Q: The target is the laminin G-like domain of chicken collagen alpha-1(XII).

Target sequence: GFKMLESYNLTEKHFASVQGVSLESGSFPSYVAYRLHKNAFVSQPIREIHPEGLPQAYTIIMLFRLLPESPSEPFAIWQITDRDYKPQVGVVLDPGSKVLSFFNKDTRGEVQTVTFDNDEVKKIFYGSFHKVHIVVTSSNVKIYIDCSEILEKPIKEAGNITTDGYEILGKLLKGDRRSATLEIQNFDIVCSP

Starting minibinder sequence: GDEEKRRRRAERGAELLADFLREADDIYDKENIYFLWWLVQQFKNDNPEVARIAKALIDEIAR

Co-folded model of the target and the binder:
């Protein structure tokens, strides 16, 4: 699996080197979380994290809270771009409509998107910490919230991504180098469903 | 119900596009492509007019 926070230097030793990030208390006082501020820019070349690309099936695991001061605009909590910053895979949250979307490209290179808009998903937008699992396979995407909510939607088989671009956290879709404001306590990608 | 959710999603798409058109310094700036692409993907079924306008803007930027 991939310890994503370590790859972005979001650790107690190194967070001060990351633009726009501060250390905060996590879901319990004994844990820490990393707050992305409006000027945060949390990015790494794909090859520093996934030098061989993503597997066909994987699980994204995030423990985070969205801050009330975050703009009411869609943002990619995590995305993979190509070298021209065009998106290839990602997870988008829209606080205005309280939905979570996953997107990638199919084998023909066409973007496909699944959107989760049920009441259980809305909980992640109210400012408390939530654990979100997104399980991606060749045929579907399943979402878990706080380990108990199972929602599943079909996708077409994923195509290849290029690995010469960037992996970015928290970027608002509009504009350049603007960030949602959130606190992330844990972020892993596991190379199995 | 489902009709209400669909109506709310359509209204969100229209709001996002209207805010963009009102607030953008240059609606044809290439840095807008990602946001416009998202409008296309997100709203192609729930508000096809928003998706159509966003696609037309992408095409103009990419010309």
């Amino acid at each position: 699996g991939f310890k994503m926070l370590e790859s972005y230097n979001l650790t107690e030793k190194h967070f001060a080197s990351v633009q726009g990030v501060s250390l905060e208390s996590g879901s319990f006082p004994s844990y820490v979380a990393y707050r992305l501020h409006k000027n945060a820019f949390v990015s790494q070349p794909i090859r520093e994290i996934h030098p061989e690309g993503l597997p066909q099936a994987y699980t994204i695991i995030m423990l985070f809270r969205l801050l009330p001061e975050s703009p009411s605009e869609p943002f990619a909590i995590w995305q993979i771009t190509d070298r021209d910053y065009k998106p290839q895979v990602g997870v988008v949250l829209d606080p205005g409509s309280k939905v979570l979307s996953f997107f990638n490209k199919d084998t023909r290179g066409e973007v496909q998107t699944v959107t989760f808009d049920n009441d259980e998903v809305k909980k992640i937008f109210y400012g408390s910490f939530h654990k979100v699992h997104i399980v991606v396979t060749s045929s579907n995407v399943k979402i878990y919230i706080d380990c108990s909510e199972i929602l599943e939607k079909p996708i077409k088989e994923a195509g290849n991504i290029t690995t010469d671009g960037y992996e970015i956290l928290g970027k608002l879709l509009k504009g350049d180098r603007r960030s949602a404001t959130l606190e992330i306590q844990n972020f892993d990608i596991v190379c199995s469903p | 119900g489902d009709e209400e959710k669909r109506r709310r999603r359509a209204e969100r798409g229209a709001e996002l596009l209207a805010d963009f058109l009102r607030e953008a310094d240059d609606i044809y700036d290439k840095e807008n492509i990602y946001f416009l692409w998202w409008l296309v993907q997100q709203f192609k079924n729930d508000n096809p007019e928003v998706a159509r306008i966003a696609k037309a803007l992408i095409d103009e930027i990419a010309r």

A: Every structure and outcome here is a prediction, not an experimental measurement.

Q: With the starting binder as the template, does mutating Tyr34 to Glu and Phe35 to Gln make binding tighter or looser?

A: Looser, by prediction. Tyr34 hydrogen-bonds to target Gln79 and rests against Pro87 and Leu173, while binder Phe35 covers target Leu173 and Lys174. The mutant cannot be placed reliably, but polar replacements may suit this largely nonpolar patch poorly.

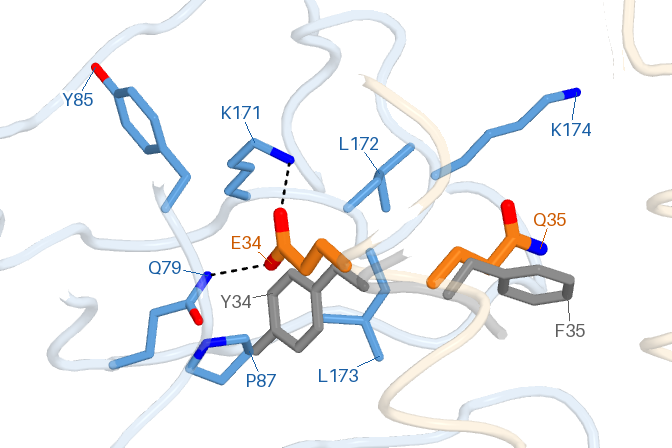
Tyr34 to Glu and Phe35 to Gln, with old side chains gray, new ones orange and target residues, including Gln79, Pro87 and Leu173, blue. Only one of the repeated predictions is pictured each time, with dashes for its possible hydrogen bonds; only those that persist from model to model count as bonds in the text.

Q: Is Glu31 to Arg with Trp38 to Val positive, negative or null for affinity?

A: Strongly negative, as modelled. Glu31 hydrogen-bonds to the target backbone at Asp176, and Trp38 lies against target Pro74, Val92 and Leu173. The mutant's position is uncertain. Valine may be too small for that hydrophobic surface, though either mutation could be responsible.

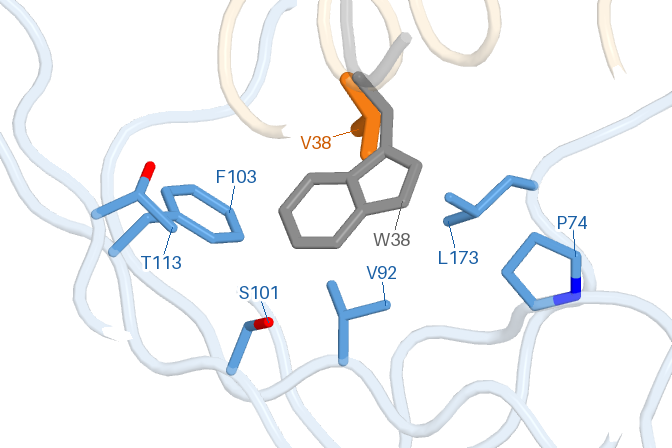
Trp38 to Val, near target Pro74, Val92 and Leu173.

Q: Would the Trp37 to Tyr mutant bind less well than the template?

A: No, it is predicted to bind about as well, so the template stays. Tryptophan touches target Pro87 and Val111, whereas tyrosine finds no lasting partner. New contacts elsewhere, including binder Phe20 against target Lys174, may compensate.

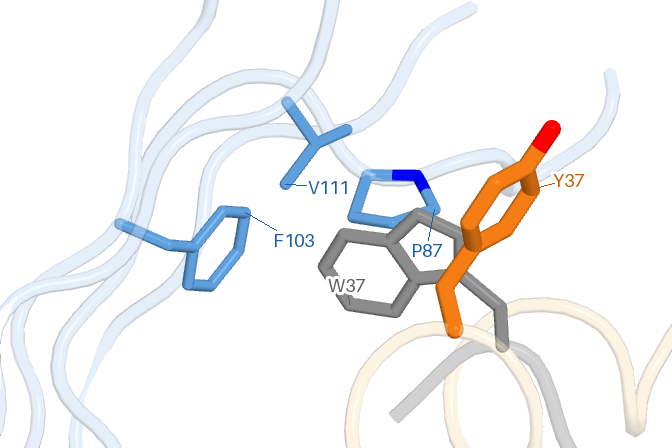
Trp37 to Tyr, with target Pro87, Phe103 and Val111.

Q: Is Tyr34 to Arg with Phe35 to Ser likely to harm binding?

A: Yes, the predicted harm is large. The rings that meet target Leu173 and its neighbors are gone, and no dependable bound arrangement emerges. Lost nonpolar contact is a plausible cause, but the mutations' effects cannot be separated.

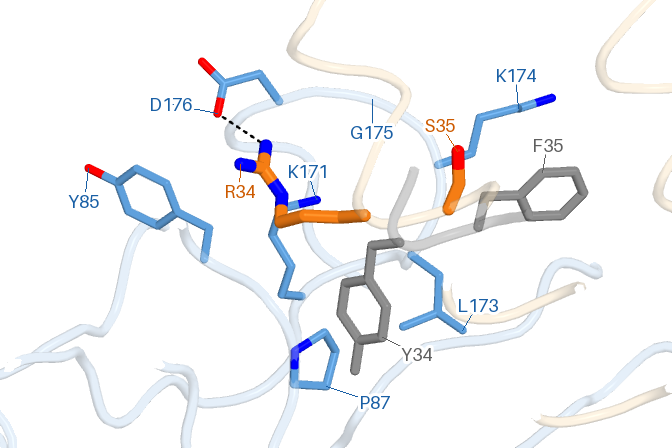
Tyr34 to Arg and Phe35 to Ser, near target Pro87, Leu173 and Lys174.

Q: Does Trp38 to Tyr with Ala62 to Gln weaken or strengthen the binder's grip?

A: It strengthens the predicted grip, and this mutant becomes the template. Tyr38 keeps tryptophan's contacts with target Pro74, Val92 and Leu173, so a smaller ring appears sufficient. In helix 3, Gln62 grazes target Lys86, where alanine has no stable contact. Binder Phe20 also gains target Lys174, binder Tyr34 reaches target Phe103, and binder Asn32 hydrogen-bonds to the target backbone at Gly175. Neither mutation can take the credit alone.

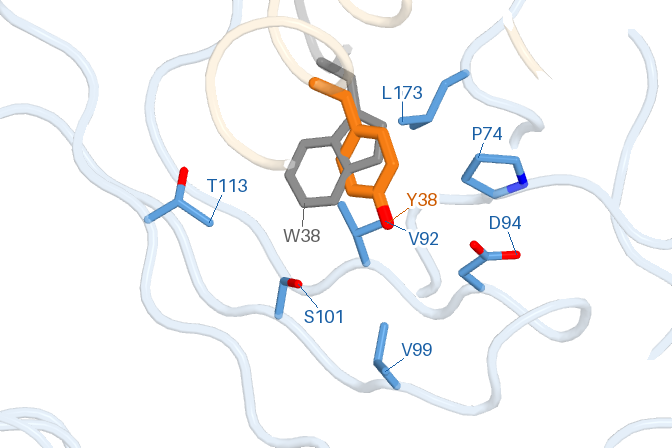
Trp38 to Tyr, with target Pro74, Val92 and Leu173.

Q: Does the Leu16 to Ile mutant bind more tightly or more loosely?

A: Far more loosely, by prediction. Leu16, in helix 1, sits against target Pro74, and the mutant has no trustworthy placement. Isoleucine is the same size but branches nearer the backbone, which may spoil the fit or the helix.

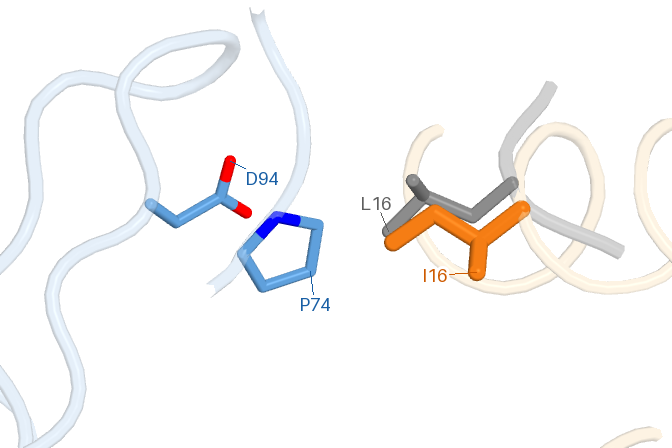
Leu16 to Ile, with target Pro74 and Asp94.

Q: How does Gln42 to Tyr rate for affinity?

A: Negative, as computed. Glutamine hydrogen-bonds to Ser101 and Thr115 on the target's strands, while tyrosine instead leans on Ser101 and Thr113. Binder Asn32 also loses its bond to target Gly175. The rigid ring may be too bulky here.

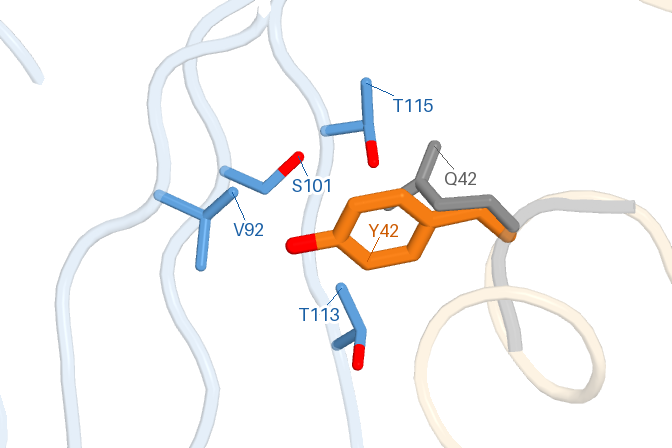
Gln42 to Tyr, near target Ser101, Thr113 and Thr115.

Q: Would a mutant with Phe20 to Gln and Tyr34 to Leu bind less well?

A: Yes, that is the prediction. Gln20 still meets target Lys174. Leu34 keeps target Pro87, Phe103 and Leu173 but loses Gln79. That loss could matter, as could poorer cover of the lysine's hydrocarbon stem by glutamine.

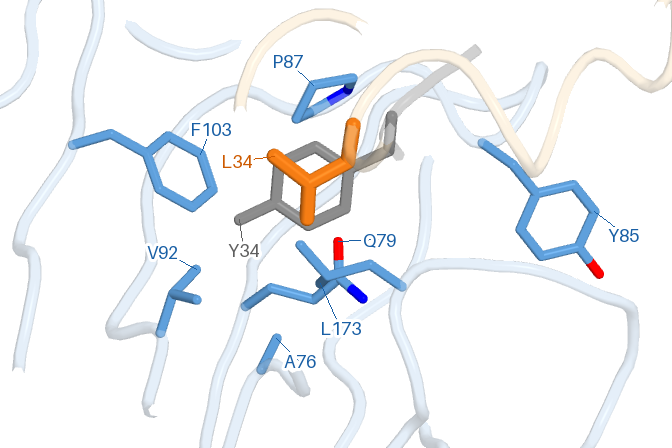
Tyr34 to Leu, among target Gln79, Pro87, Phe103 and Leu173.

Q: Is Phe35 to Glu likely to be harmful?

A: Yes, it is expected to be very harmful. Glutamate still touches target Leu173 and Lys174 and even forms a salt bridge with the lysine. However, binder Phe20 and Asn32 lose their hold on that loop. A charge pair apparently cannot replace the broad nonpolar ring.

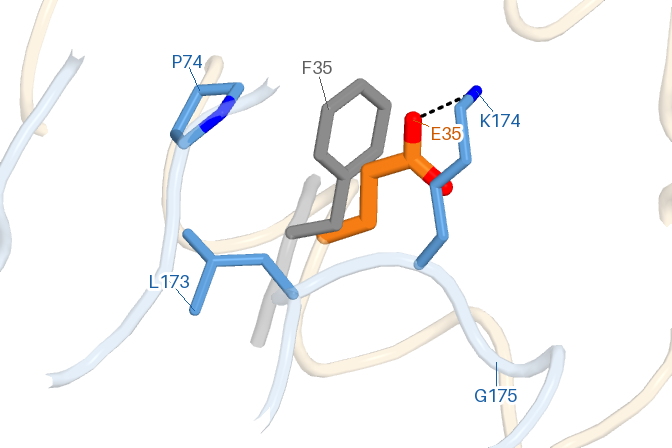
Phe35 to Glu, beside target Leu173, Lys174 and Gly175.

Q: Does Arg12 to Gly weaken or strengthen the grip?

A: It weakens the modelled grip. From helix 1, arginine forms a salt bridge with target Asp94, hydrogen-bonds to the Ser72 backbone and touches Gly96. Glycine only brushes target Ser97. Binder Tyr38 picks up a hydrogen bond to target Asp94, seemingly too little to compensate.

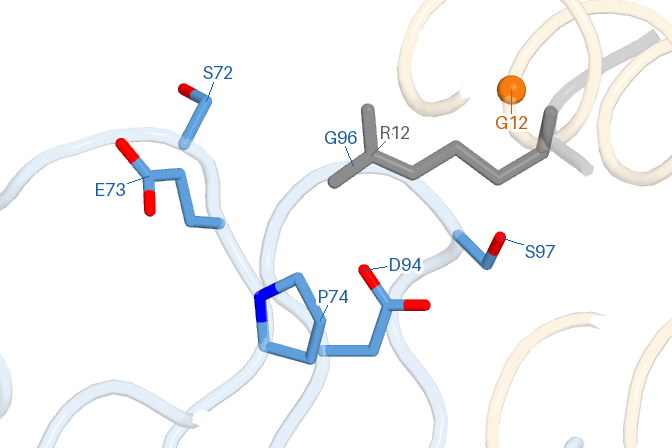
Arg12 to Gly, with target Ser72, Asp94, Gly96 and Ser97.

Q: Is binding tighter or looser with Phe35 to Asn?

A: Much looser, by prediction. Asparagine stays against target Leu173 and Lys174, but binder Phe20 and Asn32 again let go of the loop. Since neutral and charged replacements both suffer, the missing hydrophobic ring is a likelier cause than charge.

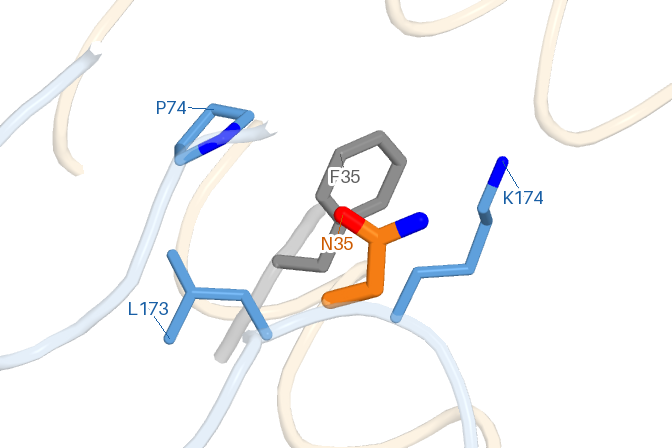
Phe35 to Asn, with target Pro74, Leu173 and Lys174.

Q: Is Arg12 to Thr positive, negative or null?

A: Negative for predicted affinity. Threonine keeps contact with target Gly96 but loses Asp94 and Ser72, and binder Lys5 loses a salt bridge to target Asp117. Together with the glycine mutant, this suggests that arginine's reach and charge matter.

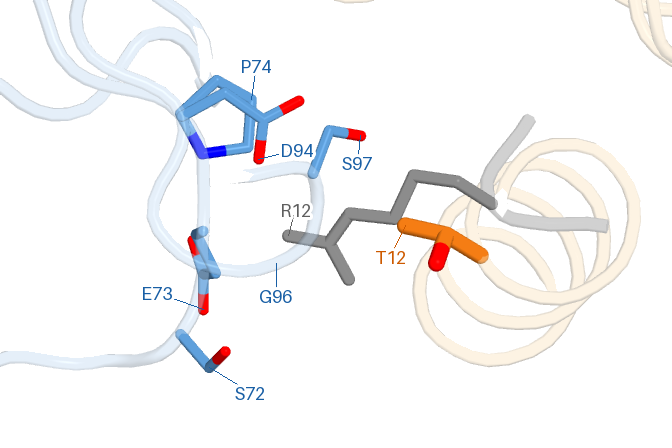
Arg12 to Thr, near target Ser72, Asp94 and Gly96.

Q: Would Gln42 to Asn bind less well than the template?

A: Yes, less well as modelled. Both amides hydrogen-bond to target Ser101 and Thr115, so the contacts do not explain the difference. The shorter side chain might make those bonds with poorer geometry.

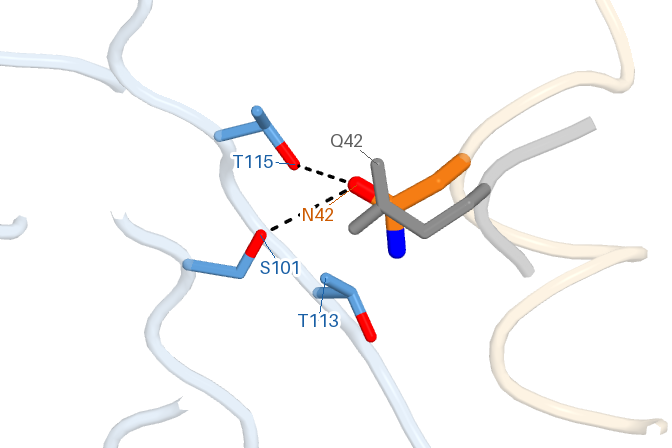
Gln42 to Asn, with target Ser101, Thr113 and Thr115.

Q: Is Trp37 to Tyr likely to harm the current template?

A: No, it is predicted to help, and the mutant becomes the template. Neither ring holds a consistent target contact here, so the benefit may be indirect: binder Glu31 now rests on target Asp176, and binder Gln42 on target Thr115. The same mutation is neutral in the starting binder, so its value seems to depend on context, perhaps the neighboring Tyr38.

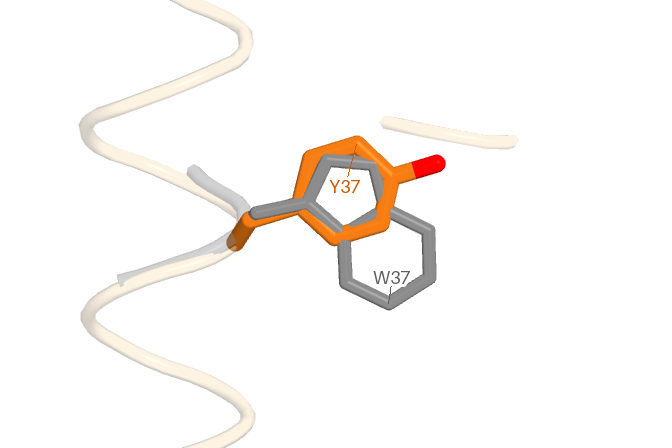
Trp37 to Tyr, with no target residue near enough to draw.

Q: Does Tyr34 to Pro weaken or strengthen the grip?

A: It greatly strengthens the predicted grip, and proline joins the template. Tyrosine presses on target Gln79, Pro87 and Leu173, whereas proline only skims those residues and Tyr85. Nearby, binder Lys30 gains a salt bridge to target Asp84 and contact with Tyr85, and binder Glu31 hydrogen-bonds to that same tyrosine. Proline is often tolerated near the start of a helix, and its compact ring may let this end of helix 2 settle against the target loop.

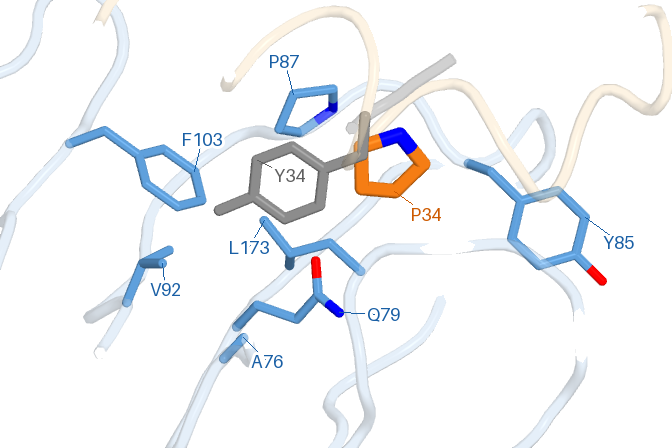
Tyr34 to Pro, among target Gln79, Tyr85, Pro87 and Leu173.

Q: Does Leu16 to Val with Asn32 to Gln make binding tighter or looser?

A: Far looser, as computed. Valine loses leucine's contact with target Pro74. Gln32 gives up the hydrogen bond to target Gly175 and only grazes Leu173 and Lys174. Binder Arg12 also loses its bond to target Ser72. Valine branches near the backbone as isoleucine does, which suggests a shared problem, but either mutation may contribute.

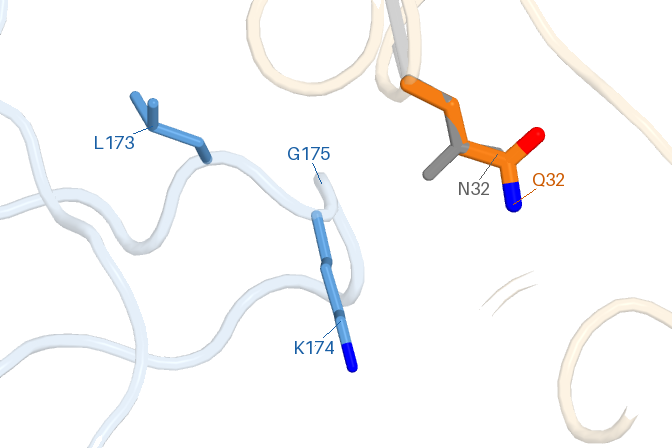
Asn32 to Gln, beside target Leu173, Lys174 and Gly175.

Q: How does Gln42 to Met rate for affinity?

A: Null, by prediction, so the template keeps glutamine. Methionine lies against target Thr115 without the hydrogen bonds to it and Ser101. Given the tyrosine and asparagine mutants, length and flexibility may count for more here than hydrogen bonding.

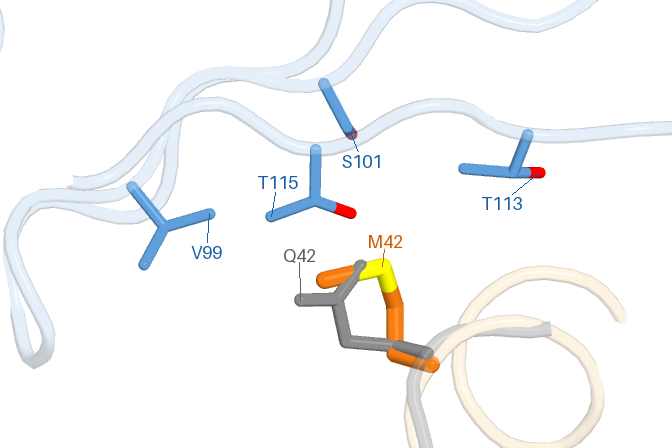
Gln42 to Met, near target Ser101, Thr113 and Thr115.

Q: Would Gln62 to Phe bind less well?

A: No, it is expected to bind about as well, and the template is unchanged. Glutamine contacts target Lys86, and phenylalanine touches Asp84 too. A nonpolar ring presumably gains little from these charged loop residues.

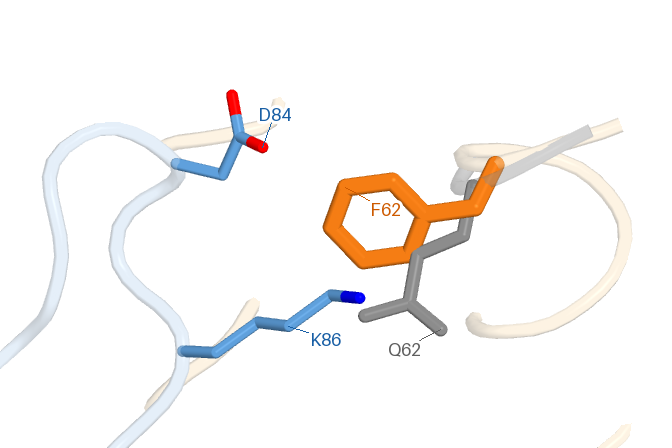
Gln62 to Phe, with target Asp84 and Lys86.

Q: Which design comes out best overall?

A: The template carrying Tyr34 to Pro, Trp37 to Tyr, Trp38 to Tyr and Ala62 to Gln. It is predicted to bind far better than the starting binder, with a confidently modelled interface.

Its sequence: GDEEKRRRRAERGAELLADFLREADDIYDKENIPFLYYLVQQFKNDNPEVARIAKALIDEIQR

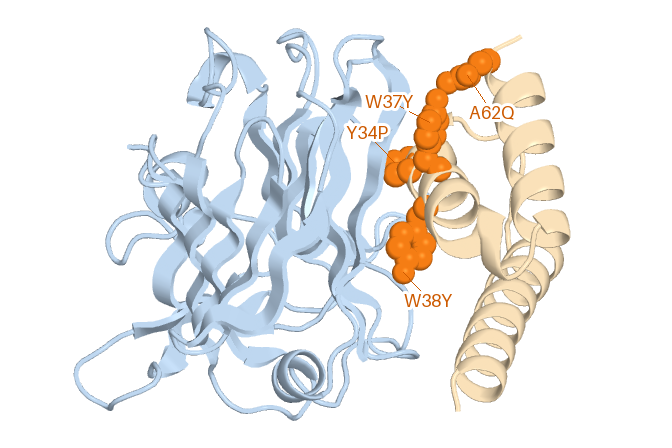
The whole final complex, with the target pale blue, the binder pale orange and side chains that differ from the start as orange spheres.

Q: What does this target want from a binder?

A: The predictions favor a nonpolar center: binder Leu16 on target Pro74, binder Phe35 on target Leu173 and Lys174, and binder Tyr38 on target Pro74, Val92 and Leu173. In this setting they also favor tyrosine at binder position 37, which meets target Pro87 and Val111 in the final design, and compact proline at binder position 34.

Around that center they favor polar partners. Binder Arg12 pairs with target Asp94, binder Lys30 with target Asp84, and binder Glu31 with target Tyr85 and Arg177, although only Arg12 is varied on its own. Binder position 42 does best with a long, flexible side chain such as glutamine or methionine, while position 62 accepts glutamine or phenylalanine.

On the binder, the predictions argue against polar replacements at 35, short uncharged residues at 12, branching near the backbone at 16, and a shorter amide or bulky ring at 42.